The target is a GreA/GreB family elongation factor from Flavobacteriaceae, possibly a single domain of it. The site spans helices, strands and loops, mixing hydrophobic and charged side chains.

Target sequence: MKYKNLLIEKKEHKKLLNLLDSAHYDNAPIFKRAIGTLKNELKTVKICNENDMPEDVVRFNSQVTIETPFEVTKTYQIVRPDERDLKRDKISILSPMALALFGYSTGDEIEWQFPSGLSKFKIKQVQKLKHTTSIHKQIVS

Starting binder sequence: SLKEFIKELKEELKVLEKKQKIVDKAFEKAKNDGDKKALKIVGKIRRRLRFRYQDTQNKLADAKFALSQ

Folding the sequences together gives this model.
């Protein structure tokens, strides 16, 4: 791990815990396991103020590019559950992929249990979006 | 809708399963023939299809989970 700990901004940490506690997992054992794994990792998380957060840490609204061991790449944006848009690869923070990525950084290698099975990947790039406007609008404000 | 997207994902999985069968057969033929060039090319395609299949399975599970909330 680049920073030796998961790094989470103070307000985002509280938001994440609230979302994890409000979701219902009774019929979703793979999601329950993924959340349990994250909760264990959160026991050693470093909570940072906004000014101390590195630019390459996966956060809410981060655009994250991953690479498999076989050089296949994919880019996701991590969003709140109500902002999910799977056709545009906007994945909910509660998804197993987002849970595996959150708080990690560029260059980190992750092994994570997904609904499809165990997967290994590397974080190639993290981009923090400064504005909520889409690239498609390109309207200078 | 989320239900319509789940239907689309299920259809995509069926398409990907058919493509996987074709590519797996081509991969086995290249392996049996000792054709290193074909093995490299088909191997890349095979790995990309397996990732697409896994990613689609994950999205389907995520969509079903979201629908249950």
């Amino acid at each position: 791990m680049k920073y030796k700990n998961l790094l989470i901004e103070k307000k985002e940490h509280k938001k994440l815990l609230n979302l994890l506690d409000s979701a219902h997992y009774d019929n979703a054992p793979i999601f329950k396991r993924a959340i349990g794994t994250l909760k264990n990792e959160l026991k050693t998380v470093k909570i940072c103020n906004e000014n101390d957060m590195p630019e390459d840490v996966v956060r809410f609204n981060s655009q994250v590019t991953i690479e498999t061991p076989f050089e296949v790449t994919k880019t996701y944006q991590i969003v709140r559950p109500d902002e999910r848009d799977l056709k545009r690869d906007k994945i909910s923070i509660l998804s197993p992929m987002a849970l595996a990525l959150f708080g990690y950084s560029t260059g980190d290698e992750i092994e994570w249990q997904f609904p499809s099975g165990l997967s290994k990947f590397k974080i190639k790039q993290v981009q923090k979006l400064k504005h909520t406007t889409s690239i498609h609008k390109q309207i200078v404000s | 809708s989320l239900k319509e997207f789940i239907k689309e994902l299920k259809e995509e999985l069926k398409v990907l399963e058919k493509k996987q069968k074709i590519v797996d057969k081509a991969f086995e033929k290249a392996k049996n023939d000792g054709d290193k060039k074909a093995l490299k090319i088909v191997g890349k395609i095979r790995r990309r299809l397996r990732f697409r299949y896994q990613d689609t399975q994950n999205k389907l599970a995520d969509a079903k989970f979201a629908l249950s909330q």

The binder is a 69-residue, two-helix minibinder that meets the site mainly through its second helix. All structures and mutation effects here are inferred from computation, not measured. Mutations always refer to the binder.

R48N/K59L is predicted to destabilize the complex severely. Binder R48 only grazes target V72, while K59 forms a salt bridge with target D89 and sits near the like-charged K74. Leucine cannot keep that bridge, which may matter, but the mutant has no reliable pose to inspect.

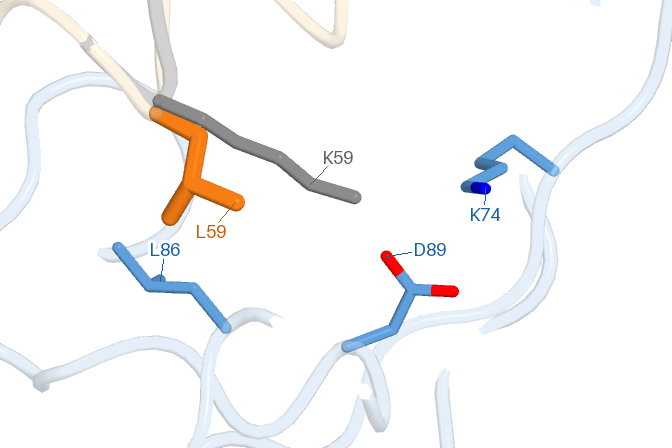
K59L laid onto the earlier pose near target K74, L86 and D89, with the old side chain gray, the new one orange and target residues blue. Dashes in these pictures mark polar contacts in a single prediction; some don't hold up in repeat predictions, and the text doesn't count them.

Q57N/A61Y/D62H, placed in the starting design, shifts predicted binding very unfavorably. N57 keeps its contact with target S116. Y61 reaches beyond target P115 to I30, F31, P96 and F114, and H62 trades target S95 for L86, I91 and M97. Meanwhile, binder F51 and D55 lose contacts with target K74 and Y76, respectively, suggesting that the added bulk unseats the helix.

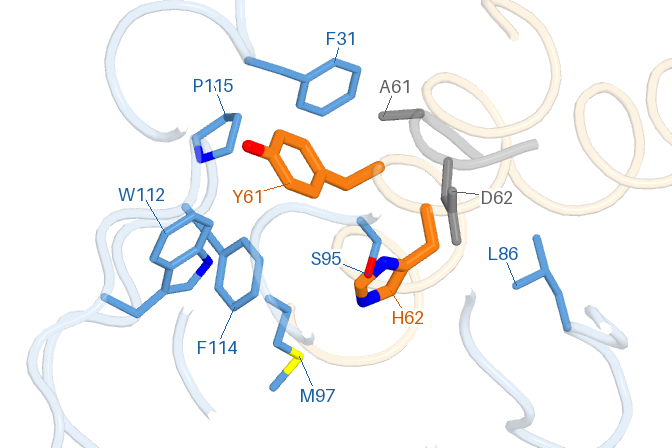
A61Y/D62H with target F31, L86, M97, F114 and P115.

The F65L/A66E mutant is expected to bind far worse than the start. It shrinks the side chain lying against target Y25, A28 and F31 and adds an acid beside target R84. That charge pairing looks attractive on paper, yet no dependable pose emerges.

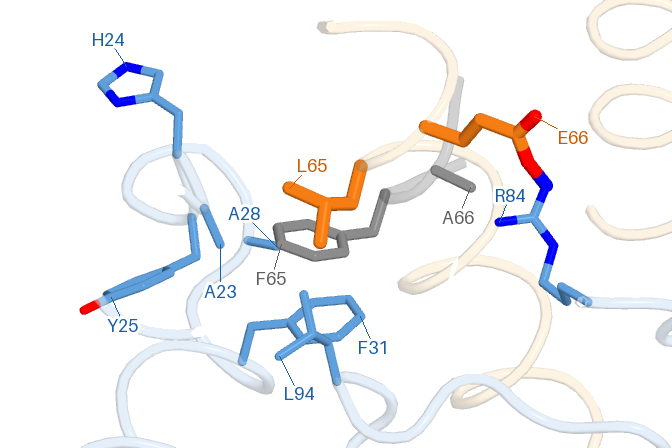
F65L/A66E with target Y25, A28, F31 and R84.

A26E/D55E/F65Y greatly weakens the modelled complex. Binder A26 has no consistent target contact, whereas D55 bonds to target K74 and Y76. Glutamate lengthens that acid, and tyrosine adds a hydroxyl to the ring beside target Y25 and F31. Even conservative changes may upset the fit, though the pose is too uncertain to show how.

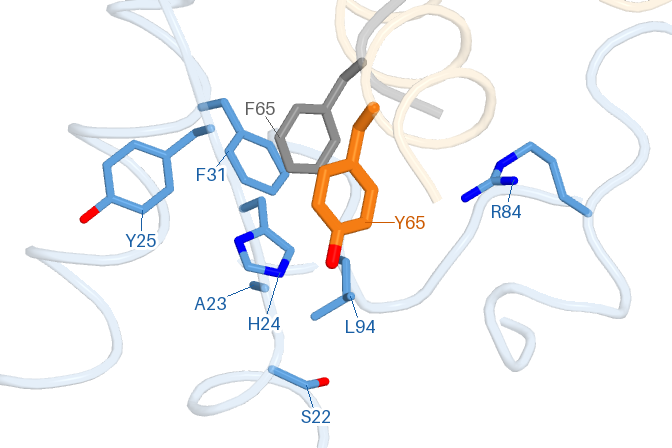
F65Y with target H24, Y25, F31 and L94.

Q54N/Q69D moves predicted binding sharply the wrong way. Binder Q54 rests on target S116, and Q69 hydrogen-bonds to the backbone of target H24. Both replacements are shorter and may not reach, but their placement is unresolved.

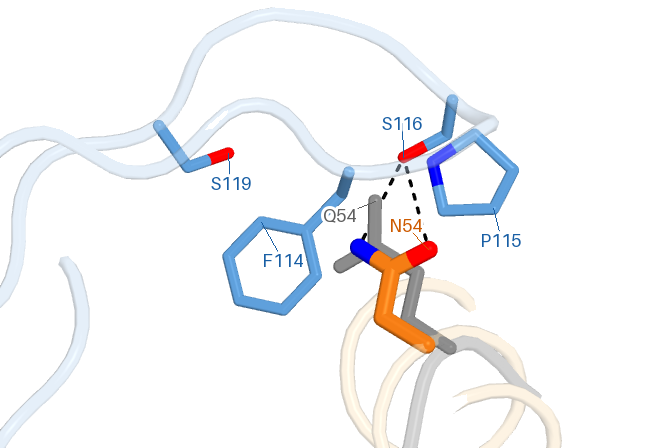
Q54N with target F114, P115 and S116.

F51H/K59M/A61K is computed to be a much poorer binder than the start. It makes the ring on target T68, V72 and K74 smaller and more polar, removes the bridge to target D89, and puts a long, charged side chain by target P115. Without a credible pose, these costs cannot be separated.

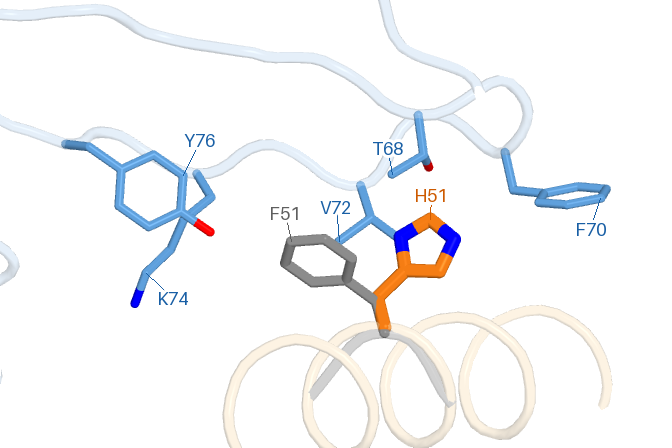
F51H laid onto the earlier pose near target T68, V72 and K74.

F5Y/Q54F stabilizes the predicted complex and becomes the best design so far. Y5 keeps the contacts with target L86 and K87. Position 54 leaves target S116 for a hydrophobic pocket formed by I66, F70, M97, W112 and F114. Burying a ring there plausibly outweighs the lost salt bridges from binder E8 and D55, although neither mutation is tested alone.

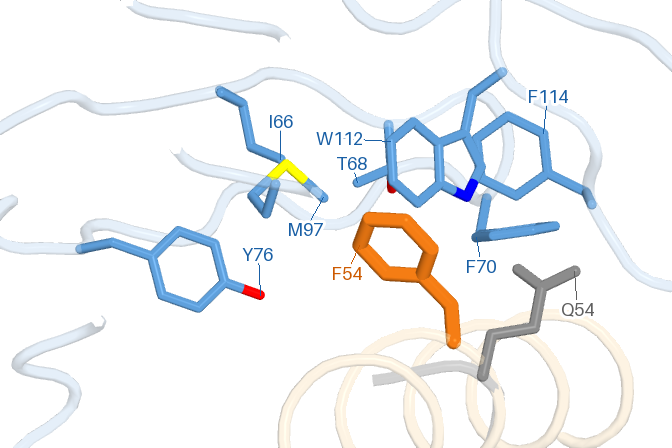
Q54F with target I66, F70, M97, W112 and F114.

Added to that design, N58E/F65Y shifts modelled binding strongly for the worse. Binder N58 only brushes the pocket's edge, while E58 presses against target M97 and W112 and hydrogen-bonds to the M97 backbone. Y65 adds a contact with target A23. Partly burying a charge may cost more than these contacts repay.

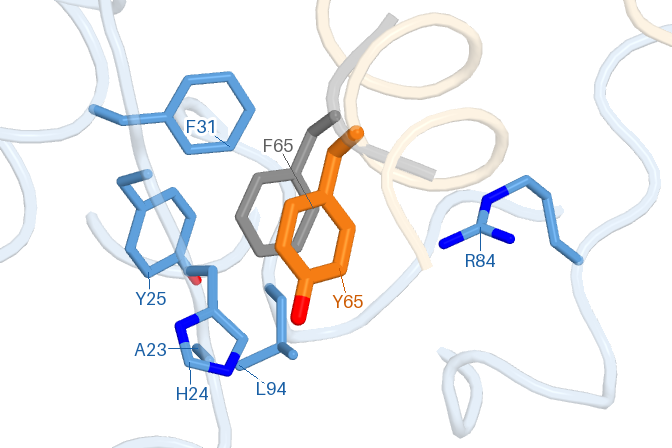
F65Y with target A23, Y25, F31 and L94.

The Q20M/D62A/F65Q mutant is predicted to bind better than the best design so far and replaces it. Position 20 goes from no steady contact to grazing target P115. A62 stays against target L86 but gives up a salt bridge to R84 and a hydrogen bond to S92. Q65 covers target Y25, F31 and L94, as phenylalanine did. Elsewhere, binder F54 gains target T68, D55 regains K74, and binder S68 bonds to the H24 backbone. Less bulk may let the helix settle, but no single mutation can be credited.

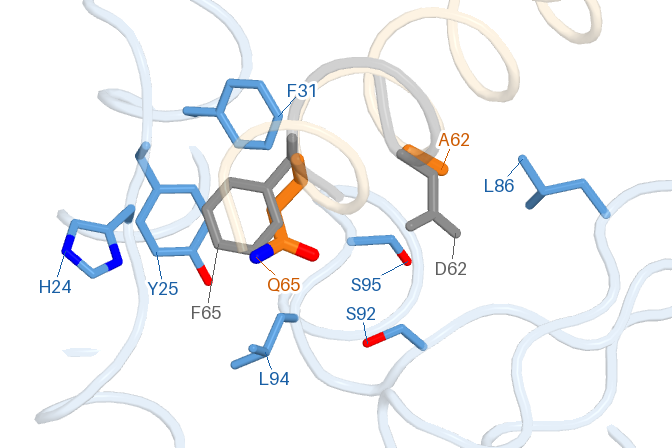
D62A/F65Q with target Y25, F31, L86, S92 and L94.

F51M/Y53S/N58D heavily destabilizes the computed complex. It removes the binder rings lying on target T68, F70, V72 and K74 and on target P115, and again puts an acid near M97 and W112. Each could hurt, and no trustworthy pose distinguishes them.

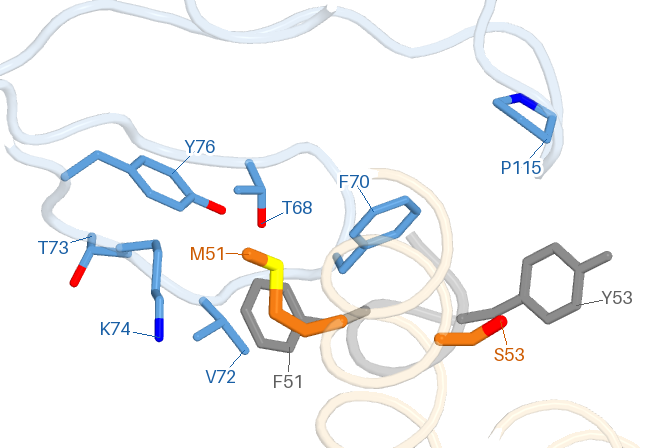
F51M/Y53S with target T68, F70, V72, K74 and P115.

F54M/A61L brings a steep drop in predicted binding. Methionine is hydrophobic but lacks the flat ring that occupies the pocket. Leucine enlarges an alanine already touching target I30, F31 and P96. Poor filling and crowding are both plausible, as the pose is undetermined.

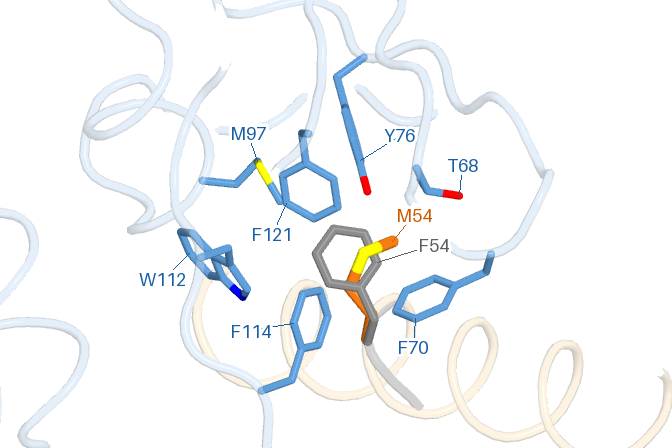
F54M with target T68, F70, M97, W112 and F114.

R50L/A62D/Q65V is expected to bind much less well than the best design so far. L50 adds target F114 to its F70 contact, D62 restores the bridge to target R84, and V65 loses target Y25. The pose shifts and binder F51 leaves target T68 and K74, so the local gains seem to come at the expense of overall fit.

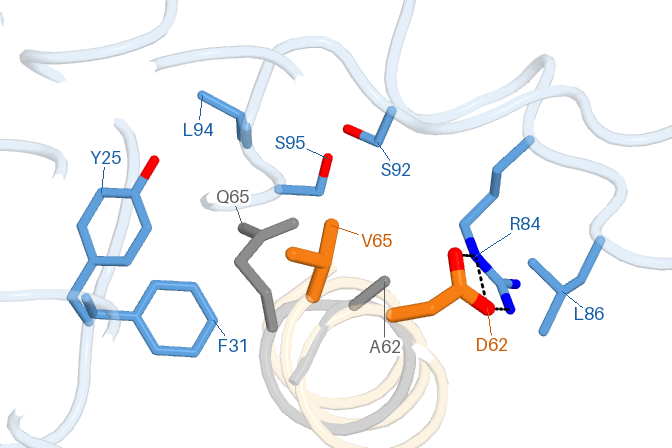
A62D/Q65V with target Y25, F31, R84, L86 and L94.

R50I/D55Q/A61W leaves the modelled complex far less stable. It replaces the arginine lying on target F70, neutralizes the partner of target K74, and puts tryptophan against target I30, F31 and P96. No firm pose results, though crowding at 61 would fit the earlier substitutions there.

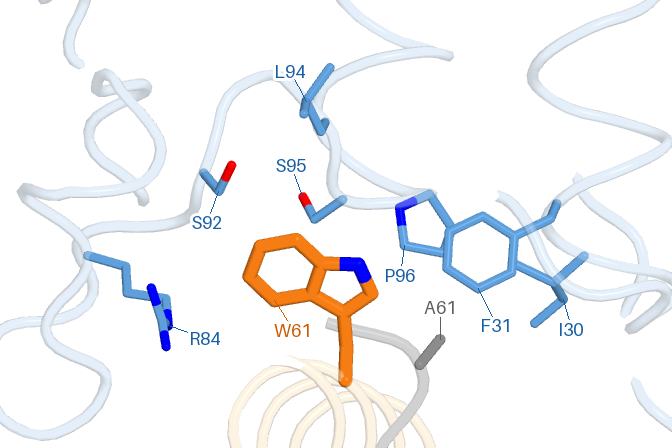
A61W with target I30, F31 and P96.

Y5D/F54S lowers predicted binding substantially. D5 keeps target L86 and gains a salt bridge to R84, but S54 loses the whole pocket and touches only target P115. The new charge pair apparently cannot make up for the buried ring.

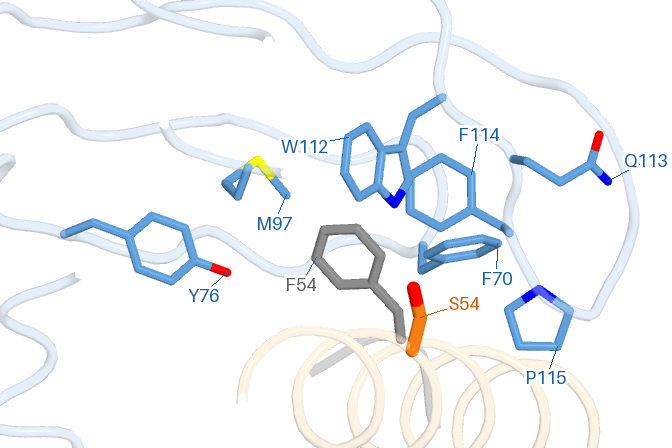
F54S with target F70, M97, W112, F114 and P115.

The F51I/Q65E mutant is computed to bind far worse than the best design so far. I51 retains only target V72, losing T68, F70 and K74. E65 keeps the glutamine's neighbors and adds target S95 and a bridge to R84, while binder A61 loses target I30 and F31. Reduced hydrophobic coverage is a likely cause.

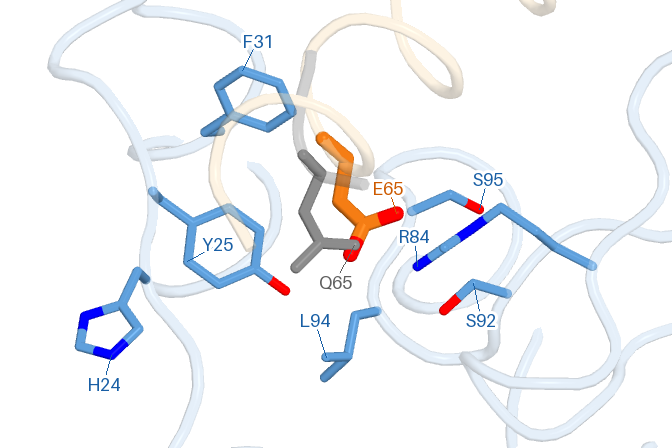
Q65E with target Y25, F31, R84, L94 and S95.

L2E/N58L/A61V strongly destabilizes the predicted complex. E2 turns a glancing contact with target R84 into a salt bridge, L58 packs against target Y76, M97 and W112, and V61 keeps alanine's partners. However, binder F54 loses target I66 and T68, and D55 loses its bridge to K74. The bulkier residues may lever the ring partly out of its pocket.

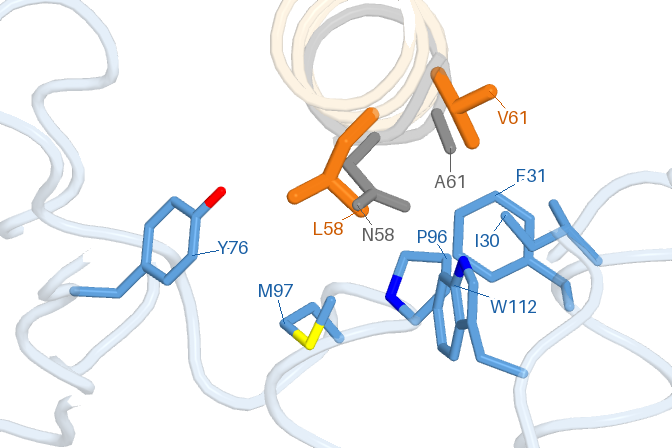
N58L/A61V with target I30, F31, Y76, P96, M97 and W112.

The best design overall carries F5Y/Q20M/Q54F/D62A/F65Q. It has a confidently modelled interface and is predicted to bind far better than the start.

Final binder sequence: SLKEYIKELKEELKVLEKKMKIVDKAFEKAKNDGDKKALKIVGKIRRRLRFRYFDTQNKLAAAKQALSQ

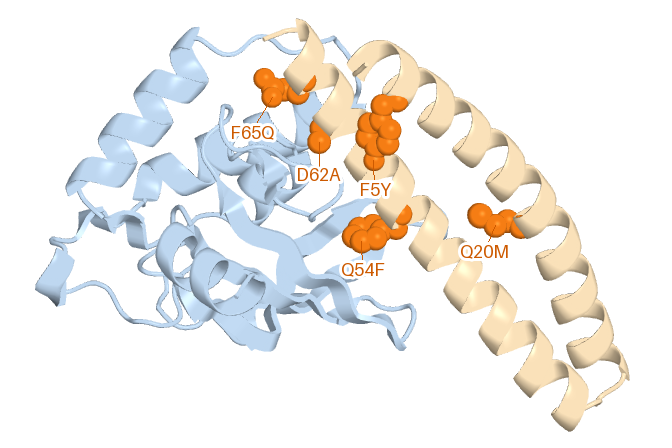
The final complex, with the target pale blue, the binder pale orange and side chains that differ from the start shown as orange spheres.

For this target, the predictions favor a helix anchored by two phenylalanines: binder F54 in the pocket of target I66, T68, F70, M97, W112 and F114, and binder F51 across target T68, F70, V72 and K74. Around them, the preferred design keeps R47 paired with target E71, R50 on F70, Y53 on P115 and D55 paired with K74. Farther along, it uses alanine at 61 against target I30, F31 and P96, alanine at 62 against L86, and neutral glutamine at 65 over Y25, F31 and L94.

The predictions argue against removing either anchor ring, enlarging A61, or replacing N58 with an acid or leucine. Adding acids to pair with target R84 never accompanies an improvement. Because every mutant combines several changes, these preferences are inferred from recurring patterns, with the best support for phenylalanine at 51 and 54 and a small side chain at 61.